Nanobody design against a Saccharibacteria NUDIX hydrolase

The target was a NUDIX hydrolase from unclassified Candidatus Saccharibacteria.

Target sequence (possibly a single domain): MPFTKLSPEDIRRHKGTSFTGVTTVFWCYDDSCRLFLAKRSKNARDEHGRWDPGAGGLKHGQTLEDNVRRELEEEYGVEPLRLEFIGYRDVFRELDDGTPTHWLAMDFAAKIDPLKLRINESDIFDDFGWFSLDKLPSPLHSQIDPFLRLHGDKLKTIMLNV

Starting nanobody, numbered sequentially along the chain: EVQLVESGGGLVQAGGSLGLSCSASGLNFSNWRMGWYRQAPGKQREFVARIDFKGKTDYADTVKGRFTISRDNAKNTVYLQMNSLKPEDTAVYYCSSDLPGGPEYWGQGTLVTVSS

All structures and binding outcomes here came from computation, not experiment.

Candidate 1. Asn28→Val in CDR1, with Leu99→Ile and Pro100→Ile in CDR3, improved the modelled interface. Val28 gave up asparagine's hydrogen bonds to the backbone of target Leu115, Lys116 and Leu117, resting instead against Lys116 and Arg118. Ile100 kept the main-chain hydrogen bond with target Trp130 and added packing against Gly129 and Phe131, while binder residues 99 and 103 drew away from target Pro114. The new nonpolar contacts may have outweighed the losses, though no substitution was isolated. This design became the template, the running best on which later candidates were built.

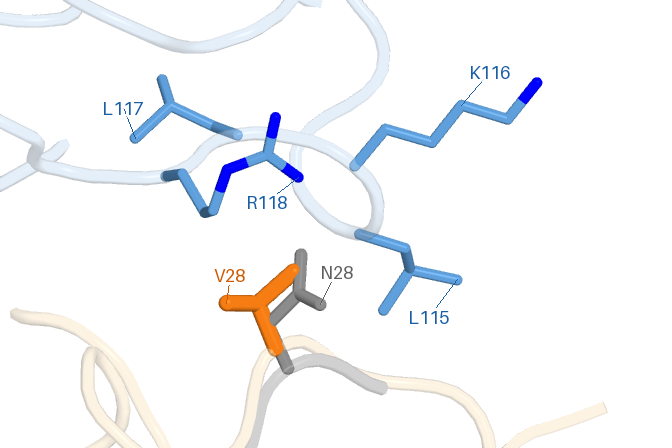
Asn28→Val beside target Leu115 to Arg118, with the old side chain gray, the new one orange and target residues blue. In every panel, a dashed line is a polar contact in that particular model; some don't hold up in repeat predictions, and the text doesn't count them.

Candidate 2. With Asn31→Leu (CDR1), Phe53→Leu (CDR2) and Tyr105→Ile (CDR3), the modelled interface deteriorated sharply, and the binder could not be placed reliably. In the template, Asn31 hydrogen-bonded to the backbone of target Leu117 and Ile119, Phe53 lay against Asp126, Asp127 and Phe128, and Tyr105 covered Leu115. Any of these could have been the costly change.

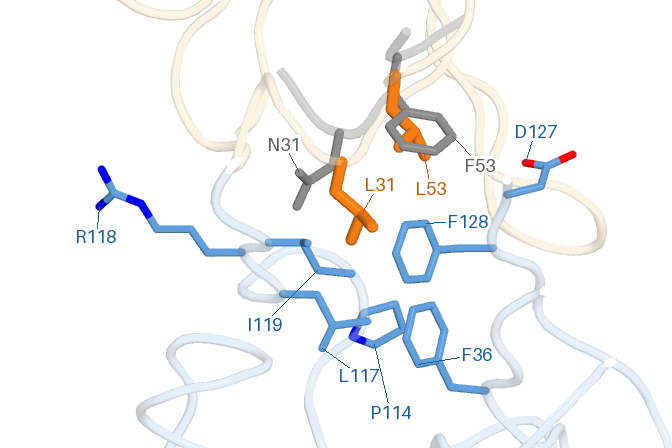
Asn31→Leu and Phe53→Leu near target Leu117, Ile119, Asp127 and Phe128.

Candidate 3. Gly26→Ile and Asn31→Ile in CDR1, plus Pro103→Trp in CDR3, made the modelled interface far worse. No dependable binding geometry emerged. Gly26 had only grazed target Leu115, and Pro103 had skimmed Arg34 and Pro114. Crowding by the larger side chains was plausible, there or where residue 31 met the target's Leu117–Ile119 loop.

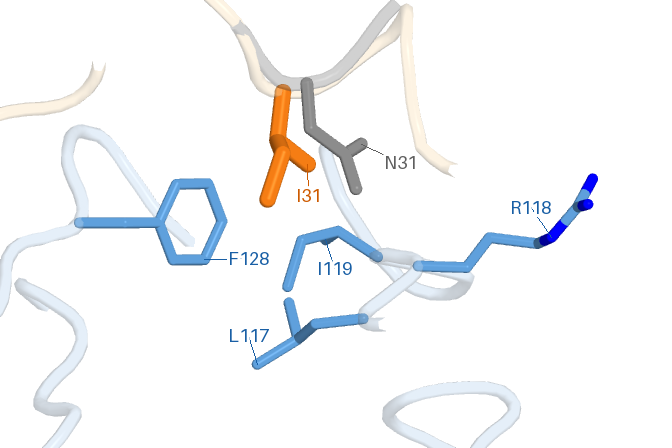
Asn31→Ile next to target Leu117, Arg118, Ile119 and Phe128.

Candidate 4. Val28→Thr caused the modelled interface to deteriorate. Threonine, similar in shape but polar, gained hydrogen bonding to the backbone of target Leu115 and stayed against Arg118, yet lost the packing with Lys116. This suggested that nonpolar contact was worth more here than extra hydrogen bonds.

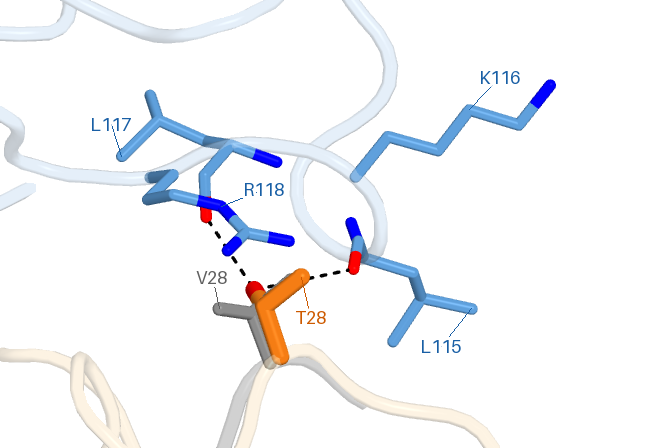
Val28→Thr alongside target Leu115, Lys116, Leu117 and Arg118.

Candidate 5. The modelled interface also deteriorated with Phe53→Gln. Glutamine still reached target Phe128 but no longer lay against Asp126 and Asp127, and new packing between the binder's Lys54 and Asp126 did not compensate. A broad, flat ring seemed to cover this stretch of strand better than a flexible amide.

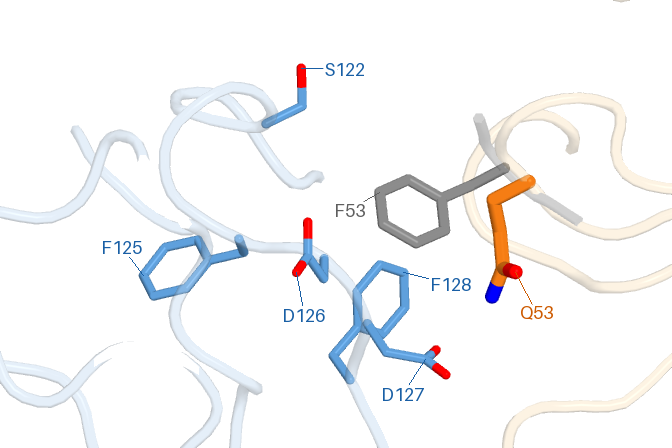
Phe53→Gln facing target Asp126, Asp127 and Phe128.

Candidate 6. Trp32→Glu, in CDR1, led to a large deterioration of the modelled interface, leaving the binder's position uncertain. Trp32 had rested against target Leu115, a nonpolar side chain that is a poor partner for a carboxylate. Losing the indole may also have removed support for the binder's own loops.

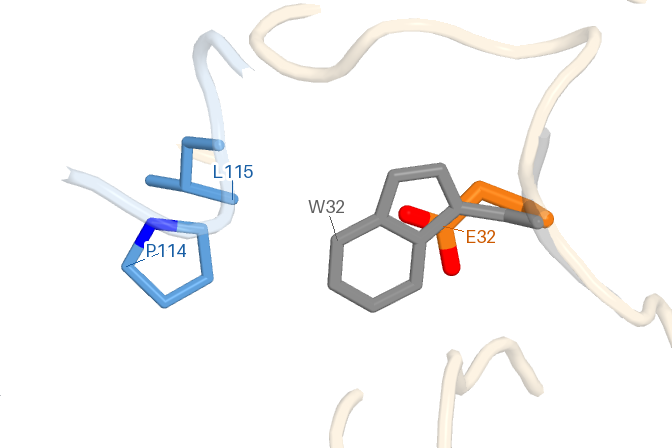
Trp32→Glu near target Pro114 and Leu115, with the variant laid onto the template's pose.

Candidate 7. Combining Gly26→Ser and Leu27→Arg in CDR1 with Ile100→Phe and Gly102→Phe in CDR3 severely worsened the modelled interface. The prediction settled on no trustworthy arrangement. Residues 26 and 27 had bordered target Leu115, Ile100 had lain along Gly129 to Phe131, and Gly102 had brushed Arg34 and Trp130. A charge beside the leucine or rings crowding the strand could each have been responsible.

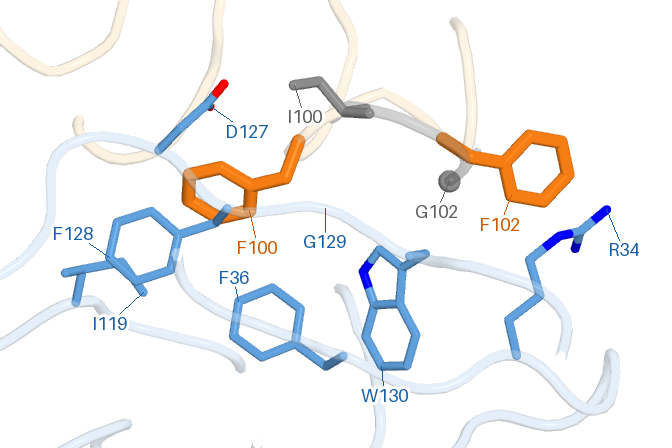
Ile100→Phe and Gly102→Phe near target Arg34, Phe128, Gly129 and Trp130.

Candidate 8. Under Phe53→Leu, Ile100→Thr and Gly102→Trp, the modelled interface deteriorated greatly, again without a reliable placement. The substitutions removed the ring over target Phe128, made the side chain against Phe131 smaller and more polar, and put a bulky indole near Arg34 and Trp130. Their effects could not be separated.

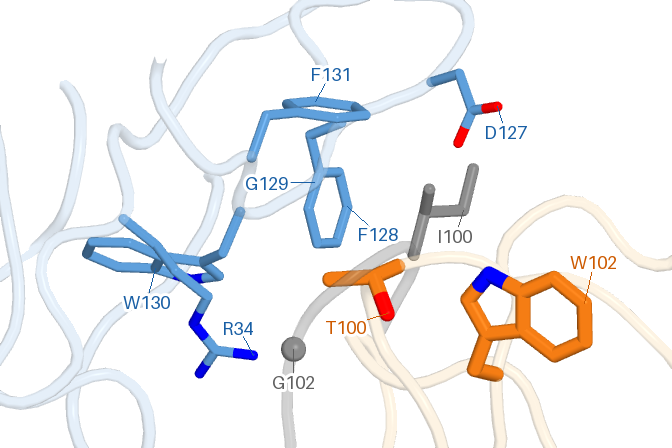
Ile100→Thr and Gly102→Trp beside target Arg34 and Gly129 to Phe131.

Candidate 9. Gly101→Trp, in CDR3, produced a steep deterioration in the modelled interface, and no credible complex was found. The glycine's backbone had hydrogen-bonded to target Arg34. That arrangement probably needed either glycine's conformational freedom or the space left by its lack of a side chain.

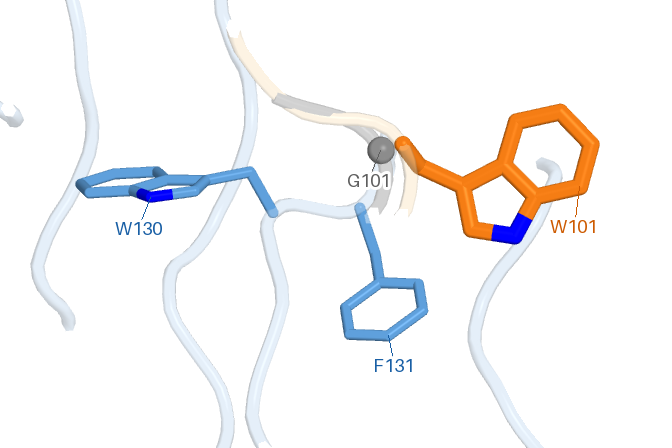
Gly101→Trp near target Trp130 and Phe131.

Candidate 10. Asn31→Ala improved the modelled interface and was carried into the template. Alanine gave up the hydrogen bonds to the backbone of target Leu117 and Ile119, making only light contact with them and Phe128. Meanwhile the binder's Val28 gained a main-chain hydrogen bond with Leu115. The smaller residue may have let CDR1 seat better against the target.

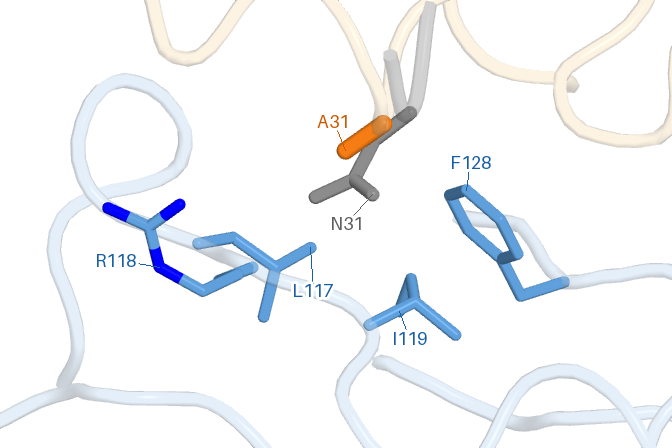
Asn31→Ala opposite target Leu117, Arg118, Ile119 and Phe128.

Candidate 11. After Ala31→Leu, Phe53→Leu and Pro103→Gly, the modelled interface was much worse and the binding mode unresolved. Phe53 by now extended to target Ile119 and Ser122 as well as Asp126 to Phe128, a span leucine was unlikely to cover. Added bulk at 31 or a looser CDR3 without its proline could also have contributed.

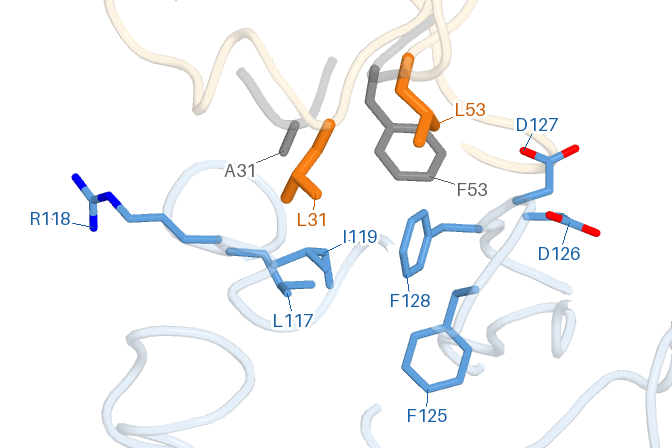
Phe53→Leu and Ala31→Leu near target Leu117 to Ile119 and Phe125 to Phe128.

Candidate 12. With Gly102→Leu, the modelled interface improved, and the template was updated. Leucine nestled against target Pro114 and Trp130, apparently filling a nonpolar gap that glycine had left open. The binder's Ile99 lost its packing with Trp130, and Lys54 traded a hydrogen bond to the backbone of target Ser122 for packing against that residue. The aromatics tried at 102 earlier may have been too large, but they had come with other substitutions.

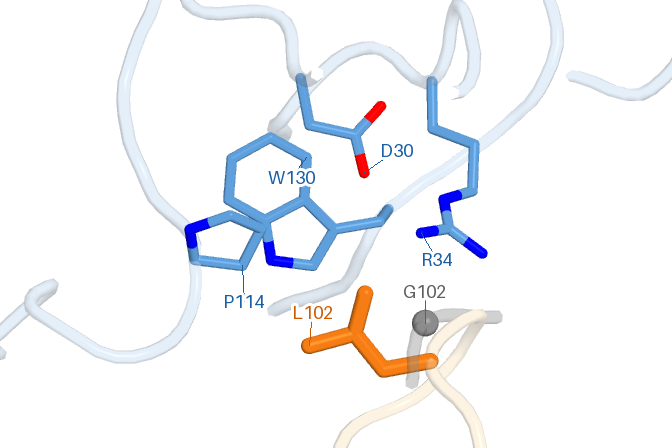
Gly102→Leu with target Arg34, Pro114 and Trp130.

Candidate 13. Asp52→Asn, Gly55→Ser and Lys56→Ile, all in CDR2, left the modelled interface essentially unchanged. None of these positions made lasting contact with the target before or after, which probably explained the indifference. The template stayed as it was.

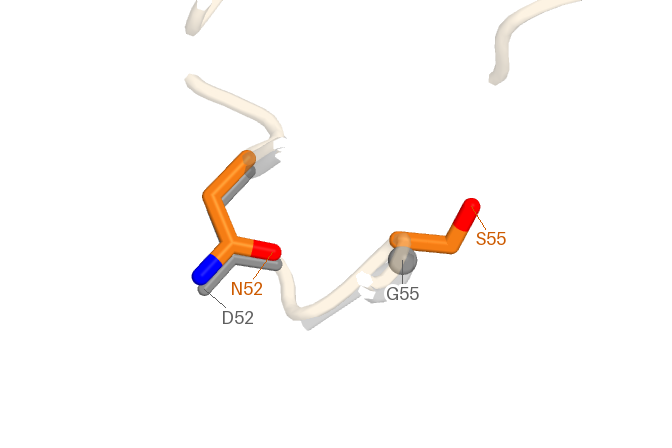
Asp52→Asn and Gly55→Ser, with no target residue close enough to be drawn.

Candidate 14. Phe53→Gln and Lys54→Leu in CDR2, together with Gly101→His and Pro103→Tyr in CDR3, brought a major deterioration of the modelled interface. The binder had no well-defined position. Leucine could not reproduce Lys54's salt bridge with target Asp126 or its hydrogen bond to the backbone of Phe125. Replacing Phe53 or Gly101 had already been unfavorable singly, so the lysine's own importance remained uncertain.

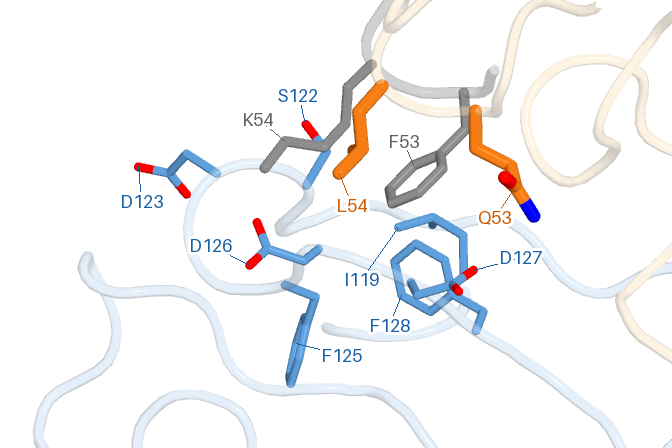
Lys54→Leu and Phe53→Gln near target Ser122, Phe125, Asp126 and Phe128.

Candidate 15. Leu27→Phe (CDR1), Asp52→Asn and Gly55→Ser (CDR2), and Asp98→Ser (CDR3) improved the modelled interface, and all were adopted into the template. Phe27 sat firmly against target Leu115, which the leucine had only skirted, while the other positions remained out of steady contact. The ring offered the most direct explanation, but it was not tested alone. Removing the aspartates could have helped indirectly, through loop shape or charge.

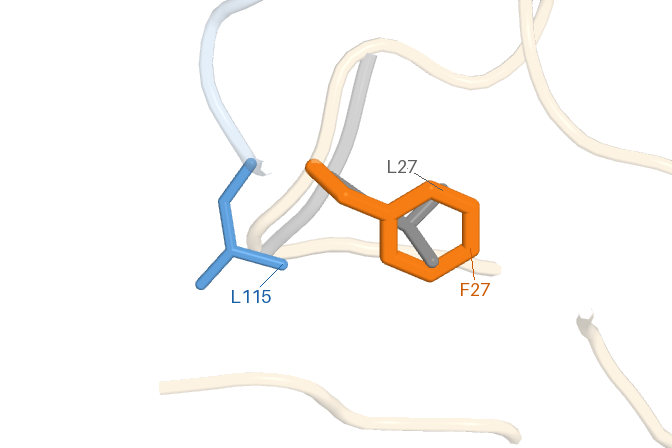
Leu27→Phe beside target Leu115.

Candidate 16. The modelled interface deteriorated drastically with Gly26→Glu, Ala31→Gly, Phe53→Leu and Leu102→Arg, and no convincing binding mode remained. Charges were introduced near target Leu115 and where Leu102 had met Pro114 and Trp130. The binder also lost alanine's methyl group beside the Leu117–Ile119 loop and the ring over Phe128. Every candidate containing Phe53→Leu fared very poorly, although none isolated it.

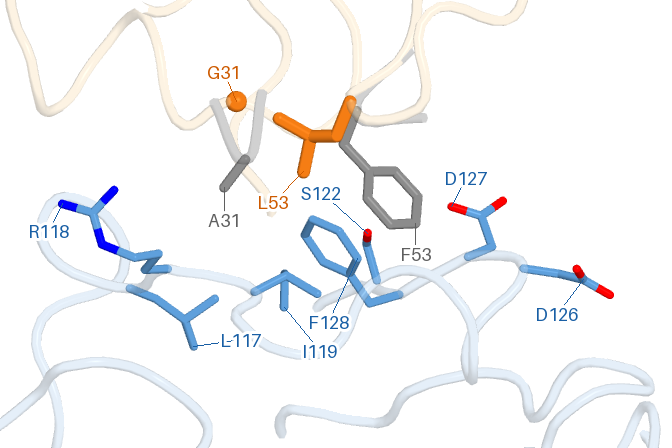
Phe53→Leu and Ala31→Gly near target Leu117 to Ile119 and Asp126 to Phe128, with the variant laid onto the template's pose.

Candidate 15 was the best design overall, with a confidently modelled interface far better than the starting one. It carried Leu27→Phe, Asn28→Val, Asn31→Ala, Asp52→Asn, Gly55→Ser, Asp98→Ser, Leu99→Ile, Pro100→Ile and Gly102→Leu.

Final sequence: EVQLVESGGGLVQAGGSLGLSCSASGFVFSAWRMGWYRQAPGKQREFVARINFKSKTDYADTVKGRFTISRDNAKNTVYLQMNSLKPEDTAVYYCSSSIIGLPEYWGQGTLVTVSS

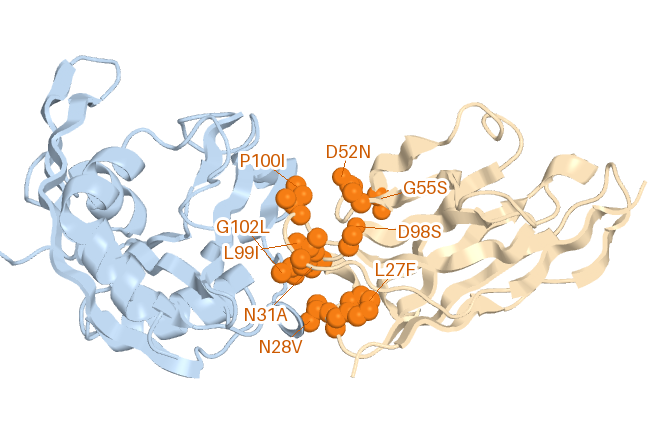
The final complex, with the target pale blue, the binder pale orange and side chains that differ from the start as orange spheres.

The predictions favored nonpolar cover for the target's helical Pro114–Lys116 segment. Binder Val2, Phe27, Trp32 and Tyr105 surrounded Leu115, and Leu102 bridged Pro114 and Trp130. Beside the adjoining loop, valine was preferred at binder position 28 and a small alanine at 31, even though polar alternatives offered hydrogen bonds.

Along the target's Phe125–Phe131 strand, the models favored an aromatic ring at binder position 53. The best design also had Lys54 paired with Asp126, Ile99 against Phe128, and Ile100 against Phe131 with its backbone bonded to Trp130. Glycine at 101 kept the backbone link to target Arg34.

The clearest changes to avoid, as predicted from single substitutions, were an acid in place of Trp32, bulk at 101, and polar replacements for Val28 or Phe53. Larger aliphatic residues at 31 and aromatic or charged ones at 102 were also suspect, though they were seen only in combinations.